# Shaping a minibinder for a Sel1 repeat protein

A phenylalanine juts from the start of a helix on the target, a Sel1 repeat family protein from Pseudomonadota. Beside it runs a largely hydrophobic face, which a 72-residue minibinder is modelled to cover. All structures and binding outcomes here are computed rather than measured.

Target sequence: MLIAALLAAAFPAPVSLDEIAVYDRLDWPREVTECDRLAAHPDDPERVAEGVAQGDVDLVAARAACEAAVAADPDNPRLNYQLARVNGYAGSHDEGQPFRDAALRAGYPQSLFVVGYIRLTGWDGRPADACYGGELIRRSARAGRFAGLVGFPHYALTGRFAGCPSDQPRIDRDEIARFLDHAEADARGFYQELLVIHLRLRMDERMGE

Starting binder: MNKKIRKILKKLFSGDVKSKKESKELFRELIKAAIEDGDFYDDIDFDEIEKMLDDDDVDLMDFIYRMGLGKP

In silico complex, binder last:
């Protein structure tokens, strides 16, 4: 107990689940900026420009463009997410934290998945937290992020949330089925179609029907 | 998808497969059946598939997740 409390104090507190809004694209400007042209993630459901794969991102140009875009529109979750993405690729993950948090507080679908994944796996050096991470991934699924739509069922069906409080994340068969219905509609290509088929079979086997 | 493809998928994902070798053989048959059915998927990367098939340590489902979801 005392050692766990001291370790918690050594890391910044995570964004509280209660602080995270439900993202609405109509609340934010959507005109295309140079940040969008250089740094949009291909799988971001709310991107306004063609996605740029990690290996194709010009880190110097993208970082400068996204810094300028965020300076001009500081609260915009899309731009904050993209600046955090570029900082992560540039080896400046900790410098990206304020922008990552801003996008997460707004409930930005891509950020929900990315932060959820980071917290579930412990990727950034914090102790893994599957319960908090799982709830973020569940919210990313509700927001239509494809990786959340398949990821949350996958983690639930493999027992990754065992020992979590019953509502963090809530595991509900009908909700998982709706995530997989949405994933089936949005799946692009061979591998995504296979993932949806796999998860339906696993849901039927492990949750009945 | 045709009946042959659906049968392969059910066997591949049902838990009846007992080894990585068997799962990879079924995956090869799945790719062959998709090609024979006239399905074209521009995201099938045969060089990556060959690497996965030759590496005894790579799990097929981990490969499918990586190819379908990429990196966050």
């Amino acid at each position: 107990m005392l050692i766990a409390a001291l370790l918690a104090a050594a890391f910044p507190a995570p964004v509280s689940l209660d602080e995270i809004a439900v993202y609405d694209r109509l609340d934010w400007p959507r005109e295309v900026t140079e940040c969008d042209r250089l740094a949009a993630h291909p799988d971001d459901p709310e991107r306004v420009a063609e996605g740029v794969a990690q290996g194709d991102v010009d880190l110097v140009a993208a970082r400068a463009a996204c810094e300028a875009a965020v300076a001009a529109d500081p609260d915009n979750p899309r731009l904050n997410y993209q600046l955090a993405r570029v900082n992560g690729y540039a080896g400046s993950h900790d410098e990206g934290q304020p922008f990552r948090d801003a996008a997460l507080r707004a409930g930005y679908p891509q950020s929900l998945f990315v932060v959820g994944y980071i917290r579930l796996t412990g990727w950034d050096g914090r102790p893994a937290d599957a319960c908090y991470g799982g709830e973020l991934i569940r919210r990313s699924a509700r927001a239509g992020r494809f990786a959340g739509l398949v990821g949350f069922p996958h983690y639930a069906l493999t027992g990754r949330f065992a020992g979590c409080p019953s509502d963090q994340p809530r595991i509900d068969r009908d909700e998982i089925a709706r995530f997989l219905d949405h994933a089936e509609a949005d799946a692009r290509g061979f591998y995504q179609e296979l993932l949806v088929i796999h998860l339906r079979l696993r849901m039927d086997e492990r949750m009945g029907e | 998808m045709n009946k042959k493809i659906r049968k392969i998928l059910k066997k591949l994902f049902s838990g009846d497969v007992k080894s990585k070798k068997e799962s990879k053989e079924l995956f090869r048959e799945l790719i062959k059946a998709a090609i024979e059915d006239g399905d074209f998927y521009d995201d099938i990367d045969f060089d990556e598939i060959e690497k996965m098939l030759d590496d005894d340590d790579v799990d097929l489902m981990d490969f499918i997740y990586r190819m379908g979801l990429g990196k966050p």

That phenylalanine, target F190, meets the binder's second helix and the loop after it. Binder helix 1 lies over target I197 and L201, and helix 4 covers target Y191 and L195. Each candidate is compared with the parent sequence, the best design at that point.

## Around target F190 and I197

How do F27H and Y41F, written F27->H and Y41->F, rate as changes to the binder?

Prediction: Very harmful, most likely. Both original rings rest against target F190, and binder Y41 also hydrogen-bonds to target E193. Histidine is more polar than the ring it replaces, and phenylalanine lacks tyrosine's hydroxyl. Either could matter, but the candidate cannot be placed reliably on the target.

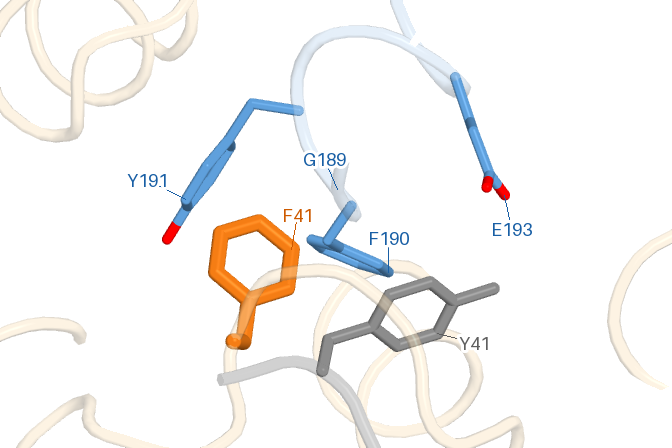
Binder Y41->F, laid onto the parent's pose near target F190 and E193, with the old side chain gray, the new one orange and target residues blue. In every panel, a dashed line is a polar contact in that particular model; the text follows the consensus of the predictions, so the two can differ.

Is binding increased, decreased or unchanged by I8->L, F13->V and Y41->D?

Prediction: Greatly decreased. Binder I8 has no lasting target contact, but F13 covers target I197, H198 and L201, and Y41 sits against target F190. No dependable pose emerges, plausibly because large rings disappear from separate parts of the interface.

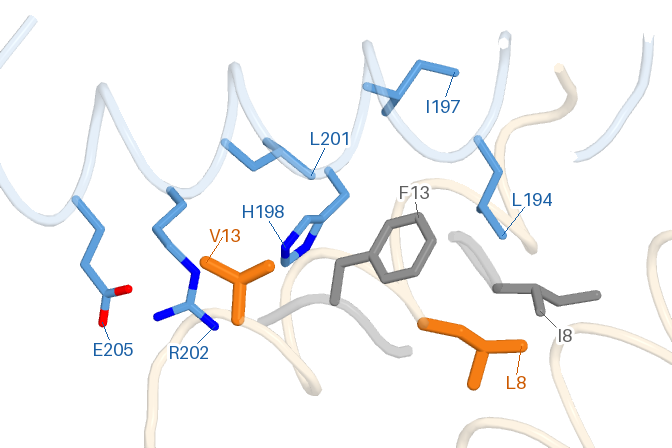
Binder F13->V and I8->L, with target I197, H198 and L201.

## The H154 patch and the binder's central loop

Could Y65->F give the binder a tighter hold?

Prediction: No, a looser hold. The ring stays against target H154 and L195 and reaches G151 and Y155, but the hydrogen bond to H154 is gone. Binder L69 also loses target F146 and V150, and binder D43 loses its packing against target Y191. The cost may come from the missing bond, these shifts or both.

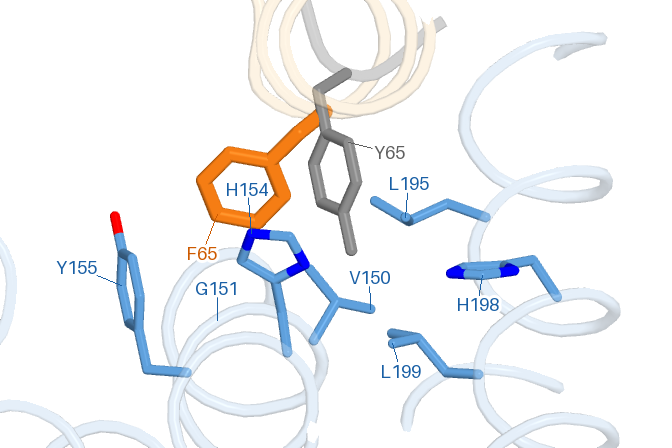
Binder Y65->F among target G151, H154, Y155 and L195.

Should I expect I44->V to leave binding intact, or change it?

Prediction: Leave it essentially intact. Valine is one carbon smaller and still touches target F190, which seems sufficient even though binder D43 stops packing against target Y191. The parent sequence keeps I44.

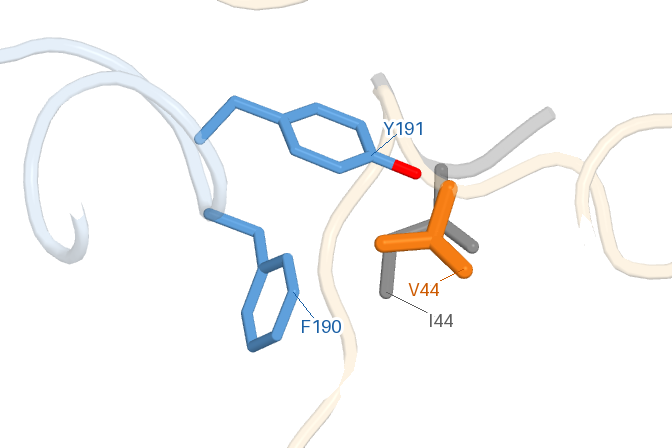
Binder I44->V beside target F190 and Y191.

Gain, loss or no change from F13->L with D43->L?

Prediction: A large loss. In the parent sequence, binder D43 hydrogen-bonds to the backbone of target F190. Aspartate suits the exposed amides at the start of a helix, whereas a leucine side chain cannot accept such a bond. The F13 ring goes too, and without a trustworthy pose the blame cannot be divided.

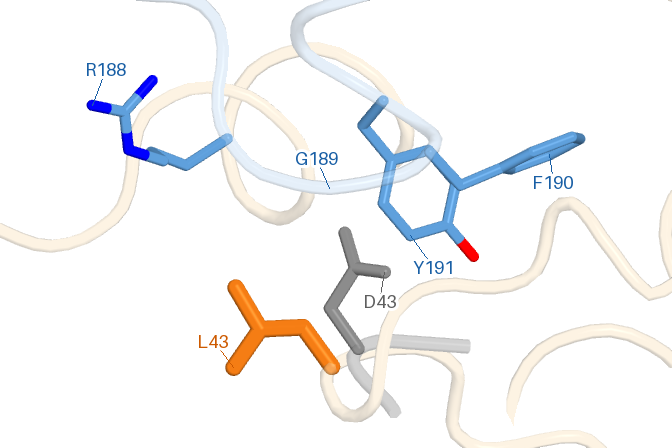
Binder D43->L, laid onto the parent's pose beside target G189, F190 and Y191.

How does Y65->F rate when paired with L69->I?

Prediction: Beneficial, most likely. Binder F65 again trades its hydrogen bond for wider packing around target H154. At binder position 69, leucine touches target F146, A147, V150 and L195, while isoleucine touches Y117 and A147. Since Y65->F alone is unfavorable, L69->I makes the difference in this pairing, perhaps because its branching fits better beside F65. Both mutations enter the parent sequence.

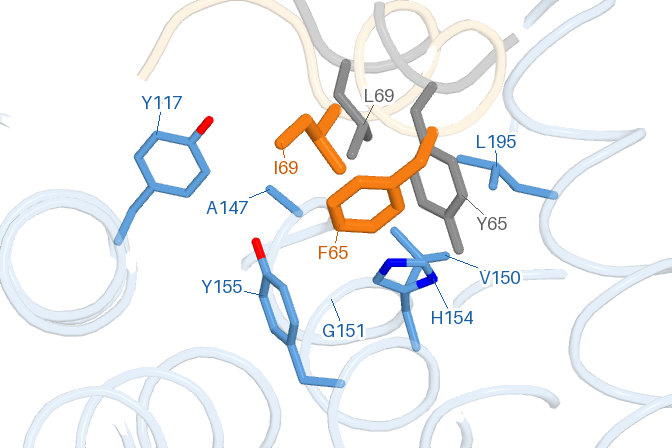
Binder Y65->F and L69->I, with target Y117, A147, H154 and Y155.

Does D39->L increase binding, decrease it or leave it unchanged?

Prediction: Binding increases. Neither side chain makes a persistent contact with the target. Elsewhere, binder F13 gains contact with target I197, while binder M1 loses that residue and binder L9 loses target L194. The effect may be indirect, and these contacts do not clearly explain it. L39 is carried forward.

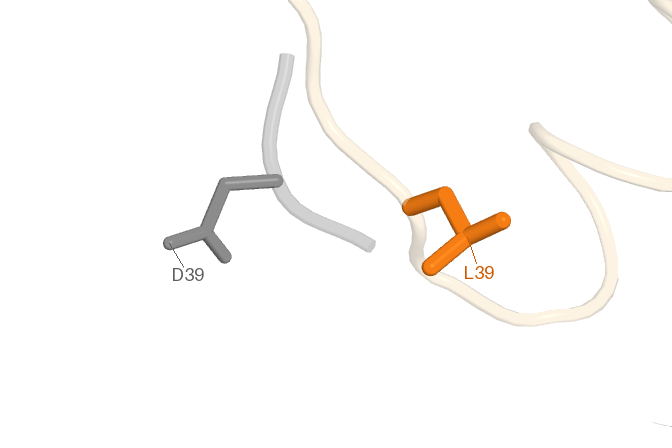
Binder D39->L, with no target residue near enough to be drawn.

## Along the target helix from Y191 to E205

Could F13->V, D43->N and M67->K tighten the binder's hold?

Prediction: No, the hold loosens. Binder F13 spans target L194, I197, H198 and L201, but valine reaches only H198. Binder N43 gives up the aspartate's bonds to the backbone of target F190 and Y191. Binder K67 still lies against target Y191 as methionine does, so the other mutations are the likelier causes.

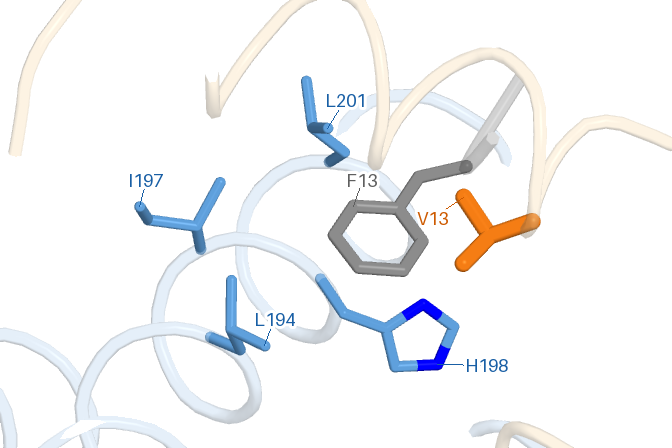
Binder F13->V facing target L194, I197, H198 and L201.

Should G68->A be expected to change binding?

Prediction: No, it stays about the same. Alanine preserves the backbone hydrogen bond to target Q192 and adds packing against target Y191, Q192 and L195. There appears to be room for a methyl group, but no clear reward. The parent sequence retains glycine.

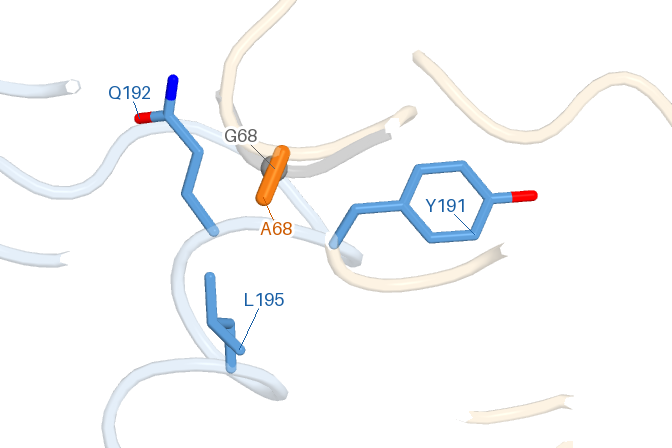
Binder G68->A beside target Y191, Q192 and L195.

Do F13->Y and D43->E bring a gain, a loss or no change?

Prediction: A large loss. Binder Y13 touches target H198 and R202, leaving the hydrophobic L194, I197 and L201. Binder E43 keeps the backbone bond to target F190 but not to Y191, and binder Y41 loses its contacts with target G189, F190 and E193. An added hydroxyl and a longer acid look conservative, yet together they seem to unseat the binder.

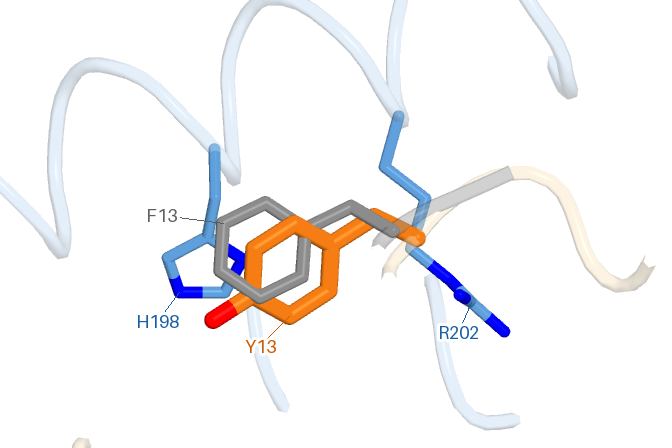
Binder F13->Y near target H198 and R202, with the old binder laid onto the new pose.

How should I rate I44->V together with G68->V?

Prediction: Very harmful, most likely. Binder V44 still meets target F190, and this mutation is neutral alone in an earlier parent, so suspicion falls on V68. It touches target F146, Y191, Q192 and L195 but loses the backbone bond to Q192. A branched side chain probably crowds a space that accommodates glycine or alanine.

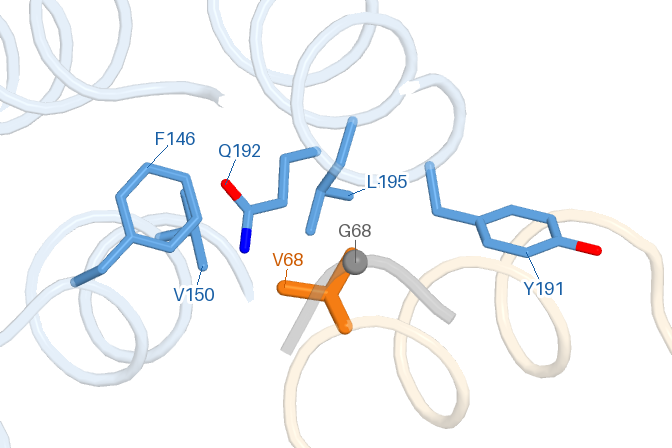
Binder G68->V among target F146, Y191, Q192 and L195.

With M1->L and F13->L, is binding increased, decreased or unchanged?

Prediction: Decreased. Binder position 1 only grazes target I197 with either side chain. At position 13, leucine keeps target H198 but loses L194, I197 and L201, suggesting that hydrophobicity alone cannot replace the ring's breadth.

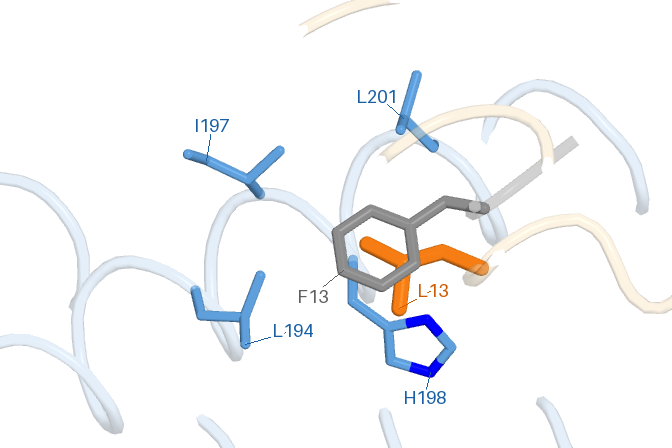
Binder F13->L facing target L194, I197, H198 and L201.

Could F13->V on its own give a tighter hold?

Prediction: No, a looser one. Valine contacts target H198, L201, R202 and E205 but leaves L194 and I197. Exchanging hydrophobic partners for charged ones is probably a poor trade for a small nonpolar side chain. Here the cost can be assigned to binder position 13 itself.

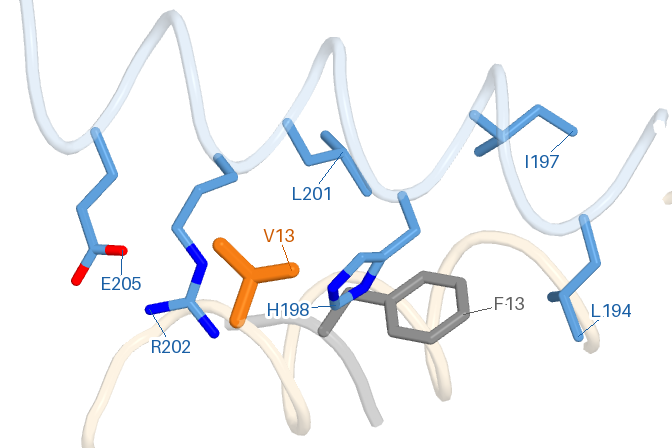
Binder F13->V, with target L194, I197, H198, L201, R202 and E205.

## Binder helix 4 and the surface around target Y191

Gain, loss or no change from M67->L with I69->R?

Prediction: A large loss. In the parent sequence, binder M67 rests on target Y191 and binder I69 on target A147. A long, charged arginine may suit that small nonpolar contact badly, but the candidate has no reliable pose and neither mutation is tested alone.

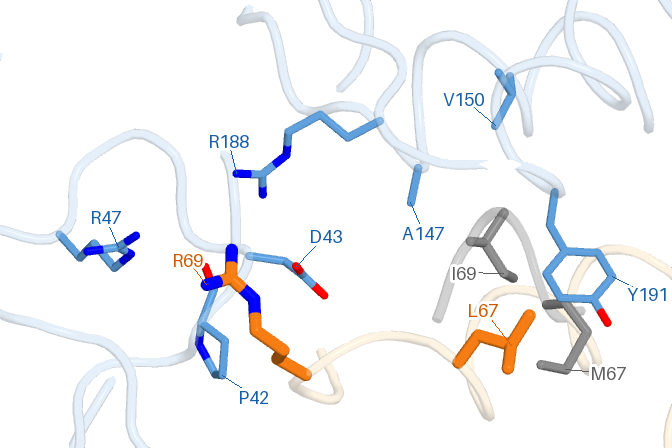
Binder I69->R and M67->L, laid onto the parent's pose near target A147, V150 and Y191.

How does M61->V rate as a change to binding?

Prediction: Neutral, most likely. Valine touches target H198 just as methionine does, so the longer side chain seems unnecessary. The parent sequence is unchanged.

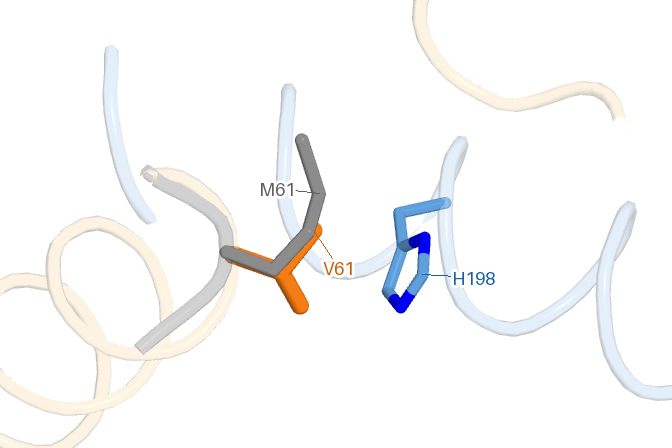
Binder M61->V beside target H198.

Do R6->E, M61->V and M67->K increase binding, decrease it or leave it unchanged?

Prediction: They increase it. Binder position 6 has no stable target contact before or after, while V61 keeps target H198 and K67 keeps target Y191. The backbone of binder G15 gains a hydrogen bond to target E205, and binder F13 loses target I197. M61->V is neutral alone, which hints at a role for the charge changes, though neither is isolated. All three mutations join the parent sequence.

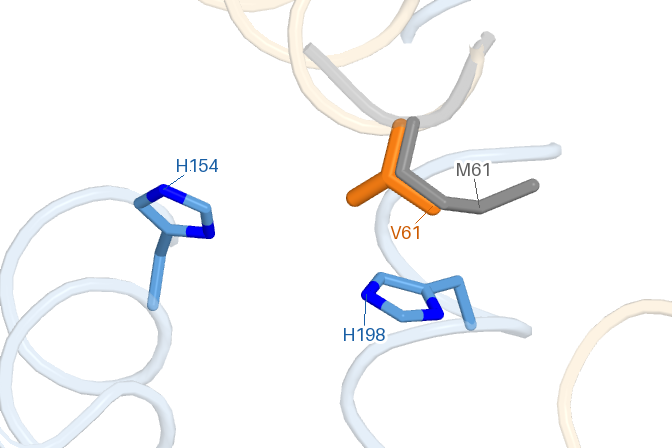
Binder M61->V near target H154 and H198.

Should I expect Y41->D to leave binding intact, or change it?

Prediction: Change it, much for the worse. Tyrosine packs against target G189 and F190 and hydrogen-bonds to target E193, whereas aspartate keeps none of these contacts. Nearby binder D43 also loses its bond to the target F190 backbone. The short acid cannot supply the ring's surface and may be repelled by target E193. The mutation is not kept.

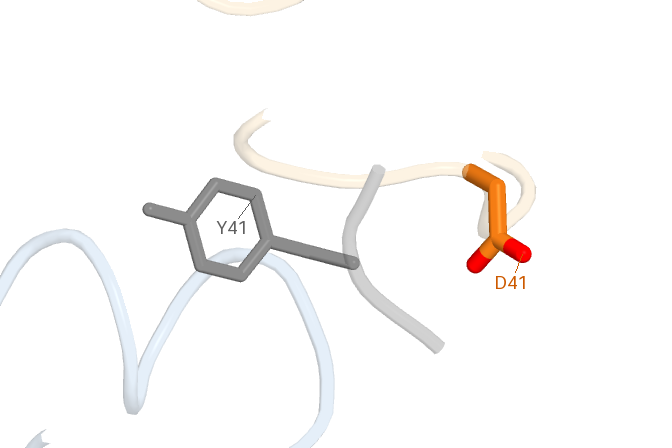
Binder Y41->D, with the old binder laid onto the new pose and no target residue near enough to be drawn.

## The whole interface

The best design carries R6->E, D39->L, M61->V, Y65->F, M67->K and L69->I. It is predicted to bind far better than the starting binder, and its interface is modelled with confidence.

Final binder: MNKKIEKILKKLFSGDVKSKKESKELFRELIKAAIEDGLFYDDIDFDEIEKMLDDDDVDLVDFIFRKGIGKP

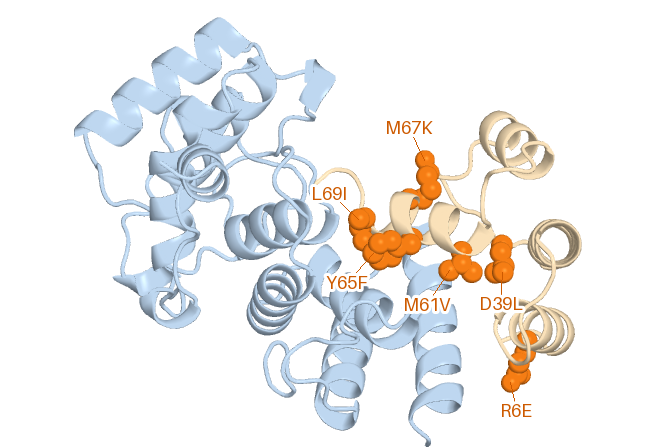
The final complex, with the target pale blue, the binder pale orange and side chains that differ from the start as orange spheres.

The predictions favor a binder that surrounds target F190. Binder Y41 supplies a ring and a hydrogen bond to target E193, while binder D43 bonds to the backbone at the start of the target helix. Every candidate replacing that aspartate fares worse, though each carries other mutations. Binder F27 and I44 add hydrophobic packing, with valine tolerated at 44.

Farther along the target helix, the predictions favor phenylalanine at binder position 13, over target L194, H198 and L201. On binder helix 4, they favor F65 paired with I69, and glycine or alanine at 68 to preserve the backbone bond to target Q192. Binder position 61 accepts methionine or valine, and either methionine or lysine at 67 can lie against target Y191.

The changes to avoid in the binder, by these predictions, are aspartate at 41, valine at 13 and Y65->F alone. Evidence from combined mutations also argues against leucine or tyrosine at 13, valine at 68 and, more tentatively, histidine at 27 or arginine at 69.